The target is an MD-2-related lipid-recognition domain-containing protein from the Varroa mite, or possibly one domain of it. Its site is a largely hydrophobic patch of strands and loops with positively charged residues along one edge. All structures and binding effects described here are predicted by computation, and none has been measured in a laboratory.

Target sequence: MAAITTAQNEVRTTPCANPGKGKLRMLTATPCHSDPCEIKKGGVTTFDFVFVPDMTSTTFRVDAYVSIMGFTIRIPGIEPDLCKAAVRCPINKDEPVIGGFNMSVPKVPIRRTVVEVKITGDHGMMSCFTHSILLA

Starting design, an 80-residue minibinder with three helices: NSEMKELMRSLFEGALAPEEGMSEEDQIEKVRELSDRVERSFAEMLEEARSEEEREEIERNRAFAADFIARKLEEIRENQ

Computed backbone of the complex, before any changes:
């Protein structure tokens, strides 16, 4: 059978230590042709995800954080409130929704780092996952 | 690259901000803990460097960080 390949846009994820009860189904990045995904420093990469809420929520927020020198830095420029974007809120328990965000990483002399993504609803964090990136 | 230096300054100033009632010894310990973490991060960057150009950039940023930390230690001791 065909060899296992990473979809050109699909990104492997790892749950955080406290992963939340919502379920991440998939994360994709554009442009992305490798695993870990290679991100051009100072450029913009679009991430899209499929998420299954563990409870109905009238709010649907996403925040992303990058690790630089052991510091966790919130990635700026993300509109966290997905209800103001293409997502119809409320989001419903057990019903998949599509979310997304754009990412731009500072020009730092780091070749590899980890991005942590948190999805938050009415009662707090619903999901936390990480994925590695390469910086070019 | 001034972007990295500005980032480091912001991060280090935040991490080393004095807390009310903190002793000189506690402040110095915070600085040393930061220094160890920062040095480990630069060591990792150097292991992954793929050119002399990248290594030189990393070492310039390491020097900036070391200087910032040394000046912070002097500041703490002068204020006591």
């Amino acid at each position: 059978m065909a060899a296992i390949t990473t979809a050109q846009n699909e990104v492997r994820t790892t749950p955080c230590a406290n992963p939340g009860k919502g379920k991440l189904r998939m994360l994709t990045a554009t442009p992305c042709h490798s695993d870990p995904c290679e991100i051009k420093k100072g450029g913009v990469t679009t991430f899209d995800f499929v998420f299954v809420p563990d409870m109905t929520s009238t709010t649907f927020r996403v925040d992303a954080y990058v690790s630089i020198m052991g510091f966790t830095i919130r990635i700026p420029g993300i509109e966290p409130d997905l209800c103001k974007a293409a997502v119809r809120c409320p989001i419903n328990k057990d019903e998949p929704v599509i979310g997304g965000f754009n990412m731009s990483v500072p020009k730092v002399p780091i070749r590899r780092t980890v991005v942590e993504v948190k999805i938050t609803g009415d009662h707090g964090m619903m999901s936390c996952f990480t994925h590695s990136i390469l910086l070019a | 690259n001034s972007e990295m230096k500005e980032l480091m300054r912001s991060l280090f100033e935040g991490a080393l901000a004095p807390e009310e009632g903190m002793s000189e010894e506690d402040q110095i310990e915070k600085v040393r803990e930061l220094s160890d973490r920062v040095e480990r991060s630069f060591a990792e960057m150097l292991e992954e460097a793929r050119s002399e150009e990248e290594r030189e950039e990393i070492e310039r940023n390491r020097a900036f960080a070391a200087d910032f930390i040394a000046r912070k230690l002097e500041e703490i001791r002068e204020n006591q």

On the target, I68, F71, I73 and R112 lie in strands, while M69, P76 and the stretch from P106 to R111 lie in loops. The starting binder's first two helices surround target M69 and F71, and its third reaches P109 and R111.

The first mutant, M4->F with M45->Y, is expected to help binding. In binder helix 1, F4 keeps the methionine's contacts with target M69, V108 and P109. In helix 2, Y45 stays against M69 and I110 but leaves P109. Binder R37 also gains a hydrogen bond to the M69 backbone. Rigid aromatic rings may fill this hydrophobic surface better than flexible methionines, although neither mutation is tested alone. Both are carried forward.

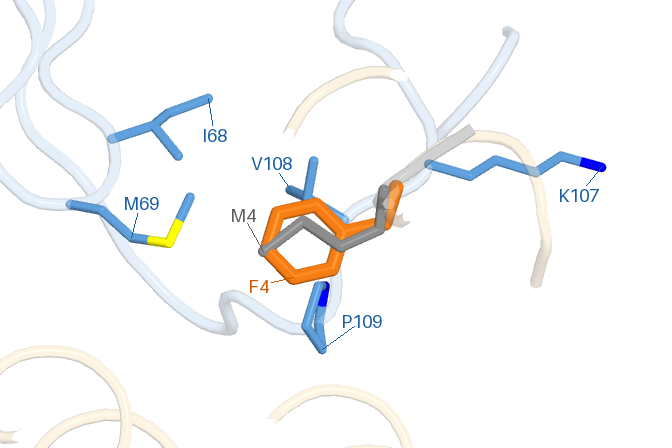
Binder M4->F beside target M69, V108 and P109, with the old side chain gray, the new one orange and target residues blue. The close-ups each come from a single predicted structure, whose polar contacts are dashed; a bond that most other predictions lack is treated as absent in the text.

Combining E3->W, L34->F and Y45->E is expected to hurt greatly. Binder E3 previously touched target P106 and K107, L34 lay against F71, and Y45 covered M69 and I110. The mutant cannot be placed reliably, so its contacts are unknown. A charge at the greasy site of Y45 is a plausible cause.

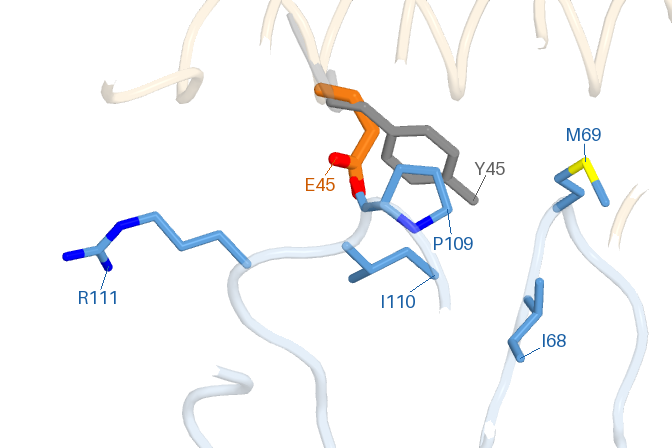
Binder Y45->E, overlaid on the earlier pose, near target M69, P109 and I110.

A large loss is also predicted for L7->F, R37->T and N61->I together. Binder residue 7 shifts from target I73 to I68, and I61 in helix 3 settles against P109, which asparagine only grazed. The short T37 loses arginine's hydrogen bond to the M69 backbone and scarcely reaches M69 or G70. Binder F4 also leaves M69, so a looser grip on that residue may explain the result.

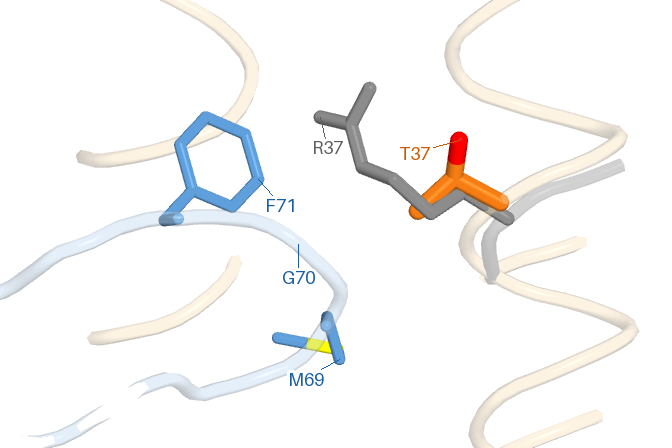
Binder R37->T beside target M69, G70 and F71.

The mutant carrying L11->P, S35->A and N61->D is expected to help. Binder P11 touches target F71 and I73 as leucine did, residue 35 stays off the interface, and residue 61 remains at its fringe. Binder L7 gains P76 and M8 gains I68 and F71, while F4 loses V108. Proline usually disrupts helices, but here it may reshape helix 1 so that its neighbors fit better. All three mutations join the best design so far.

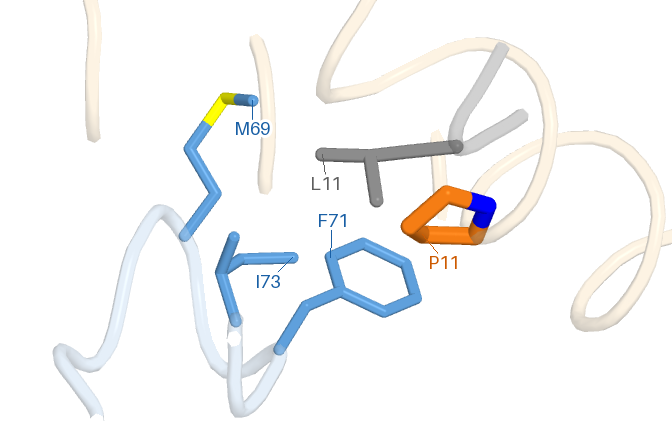
Binder L11->P beside target M69, F71 and I73.

P11->A, S41->E and R50->E are together expected to hurt. In the binder's loop, E50 replaces a like-charge pairing with target R111 by a salt bridge, which should be favorable. However, A11 loses I73, the contacts of L7 with P76 and M8 with I68 disappear, and E41 puts a charge against M69 where serine sat. These costs may outweigh the bridge.

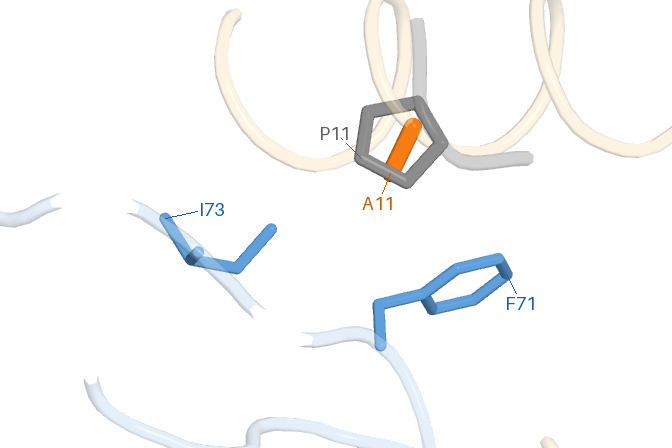
Binder P11->A beside target F71 and I73.

With L7->N, R37->M and F42->L, predicted binding suffers severely. Binder L7 had covered target I73, P76 and P106, R37 had hydrogen-bonded to the M69 backbone, and F42 had bridged M69 and P109. No dependable pose emerges. Losing hydrophobic bulk and a hydrogen bond donor at once is probably too much for this interface.

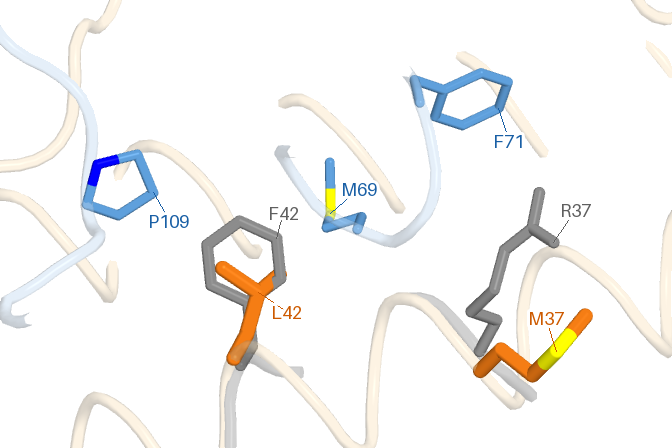
Binder R37->M and F42->L, overlaid on the earlier pose, near target M69, F71 and P109.

The pair E3->Y and R37->L is expected to hurt. Binder Y3 keeps target P106 but gives up K107, including the hydrogen bond to its backbone. L37 still touches M69, but it loses F71 and its side chain cannot bond to the M69 backbone. The result suggests that hydrophobic contact does not make up for these polar anchors.

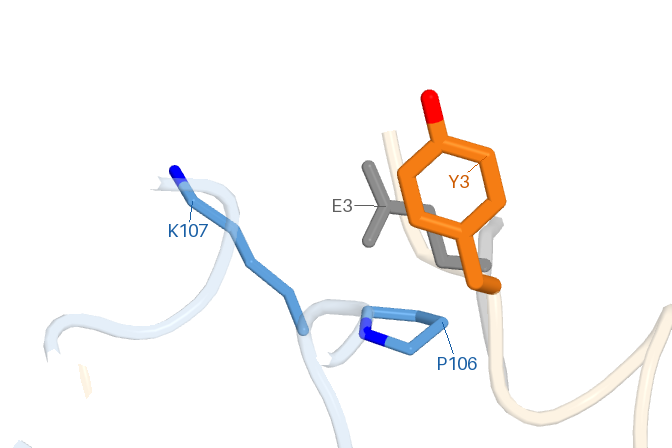
Binder E3->Y beside target P106 and K107.

P11->H with S41->Q and E48->N is likewise expected to hurt. Binder H11 retains target F71 and I73, Q41 adds a hydrogen bond to the M69 backbone, and N48 stays against R111 without glutamate's complementary charge. As in the mutant with A11, L7 loses P76 and M8 loses I68, which hints that proline positions these neighbors.

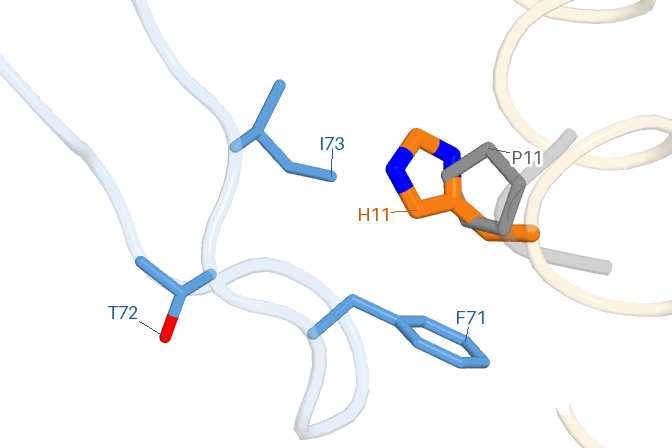
Binder P11->H beside target F71, T72 and I73.

K5->M and E78->R are jointly expected to help. Neither binder position, in helix 1 and helix 3 respectively, touches the target consistently before or after. Elsewhere, E3 loses target P106 and M8 loses M69, so the contacts do not explain the gain. Both mutations are carried forward.

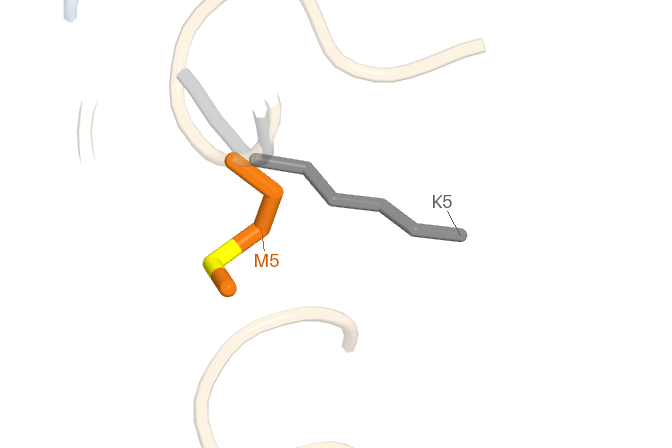
Binder K5->M, with no target residue near enough to be drawn.

Introducing F42->Y and D61->L is expected to hurt badly. Binder Y42 keeps target M69 but loses P109, which L61 now contacts more fully than aspartate did. Binder I58 also leaves P109, and E48 loses the salt bridge to R112 that it makes in the best design so far. The added hydroxyl may fit poorly here, or L61 may displace its neighbors.

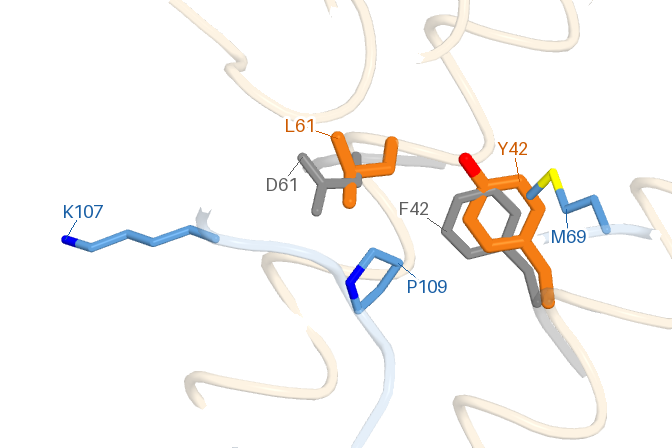
Binder F42->Y and D61->L near target M69, K107 and P109.

L34->F with E54->P is expected to make little difference. Binder F34 rests on target F71 as leucine did, and P54 gives up only a marginal contact with R111. Position 34 thus appears to accept a ring, making it an unlikely cause of the earlier loss with W3 and E45. The pair is not kept.

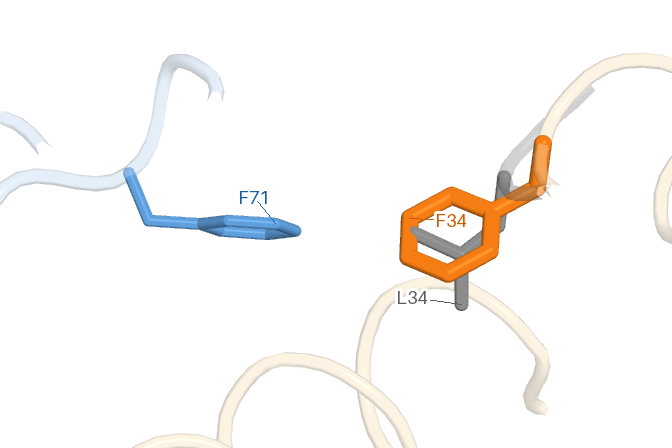
Binder L34->F beside target F71.

The combination of P11->Q and Y45->F is expected to hurt. Binder Q11 still touches target F71 and I73, and F45 preserves tyrosine's current contacts with M69, P109 and I110. Yet L7 again loses P76, and E3 loses its hydrogen bond to K107. This pattern points toward the removal of proline, without isolating it.

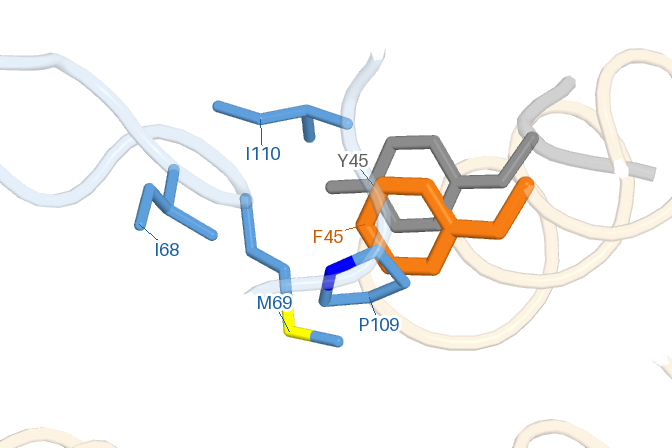
Binder Y45->F beside target I68, M69, P109 and I110.

Predicted binding also weakens with M8->R, Y45->I and E48->D. The binder adopts a different pose, in which R8 leaves target I68, F71 and I73 and only brushes residues around P76 and S104. I45 moves to target R25, and D48 lacks the salt bridge to R112. A charged residue 8 probably suits the original hydrophobic patch poorly.

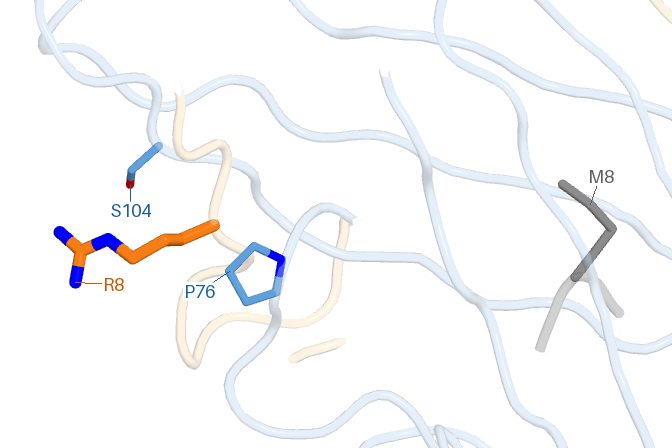
Binder M8->R near target P76 and S104, with the old binder overlaid on the new pose.

Y45->L, paired with the reversion R78->E, is expected to hurt. Binder L45 holds target P109 and I110 but not M69, while F12 also loses M69 and E48 loses its bridge to R112. Leucine may be too small to span this surface. Residue 78 remains off the interface, but its reversion could also contribute.

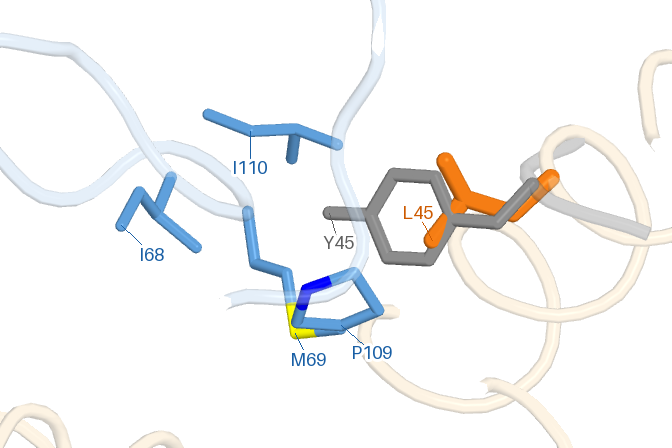
Binder Y45->L beside target I68, M69, P109 and I110.

Together, F4->A and Y45->N are expected to hurt substantially. Both binder rings had lain against target M69 and P109, with Y45 also reaching I110, and without them the pose is too uncertain to interpret. A methyl group and a small polar amide presumably leave too much of this surface uncovered.

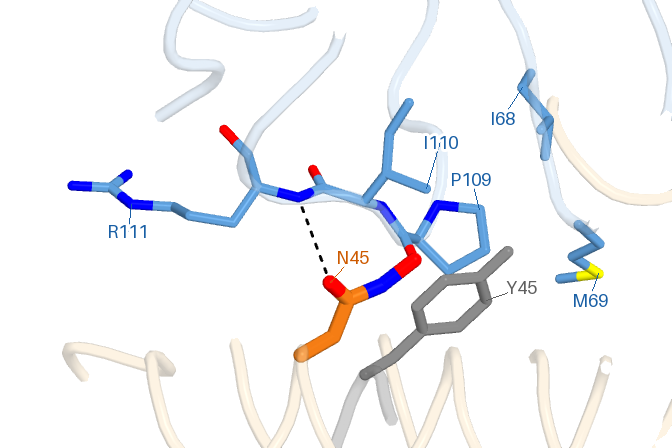
Binder Y45->N near target M69, P109 and I110.

No clear change is expected from Y45->F with R50->D. Binder F45 keeps target M69, P109 and I110, suggesting that the ring matters more than the hydroxyl. D50 turns the like-charge pairing with R111 into a salt bridge, but E48 loses its bridge to R112, and these effects may cancel. Neither mutation is retained.

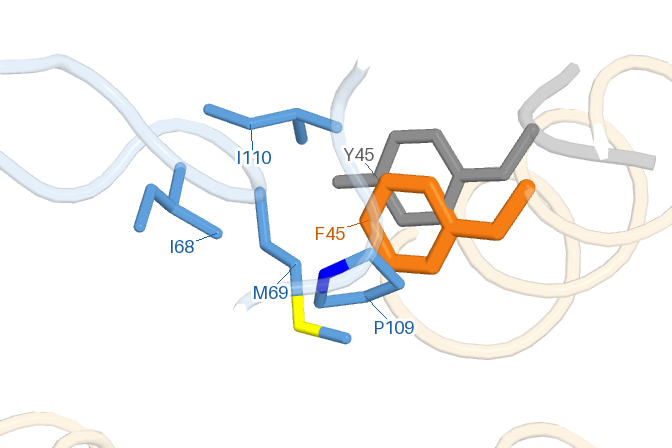
Binder Y45->F beside target I68, M69, P109 and I110.

The best design overall carries M4->F, K5->M, L11->P, S35->A, M45->Y, N61->D and E78->R. It is predicted to bind far better than the starting design, with a confidently modelled interface.

Final sequence: NSEFMELMRSPFEGALAPEEGMSEEDQIEKVRELADRVERSFAEYLEEARSEEEREEIERDRAFAADFIARKLEEIRRNQ

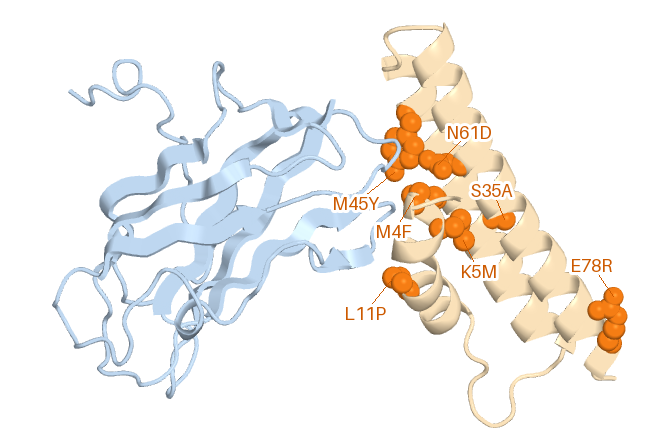
The final complex, with the target pale blue, the binder pale orange and side chains that differ from the start as orange spheres.

Against this target, the predictions favor broad hydrophobic coverage of M69, F71, I73 and P109. Aromatic rings at binder positions 4, 42 and 45 span M69 and P109, with tyrosine or apparently phenylalanine suitable at 45. Binder L7, M8, P11 and F12 cover the strand side, and leucine or phenylalanine at 34 meets F71. Around this core, the favored residues are polar: binder E3 at the backbone of target K107, R37 beside M69, and E48 at R112. An acid at binder position 50 pairs with R111 but shows no net benefit in the combinations tried.

The predictions argue against small or charged residues in the hydrophobic core, replacement of binder P11 or R37, and bulky hydrophobic residues at position 61. Because every mutant combines mutations, these preferences for individual positions remain inferences.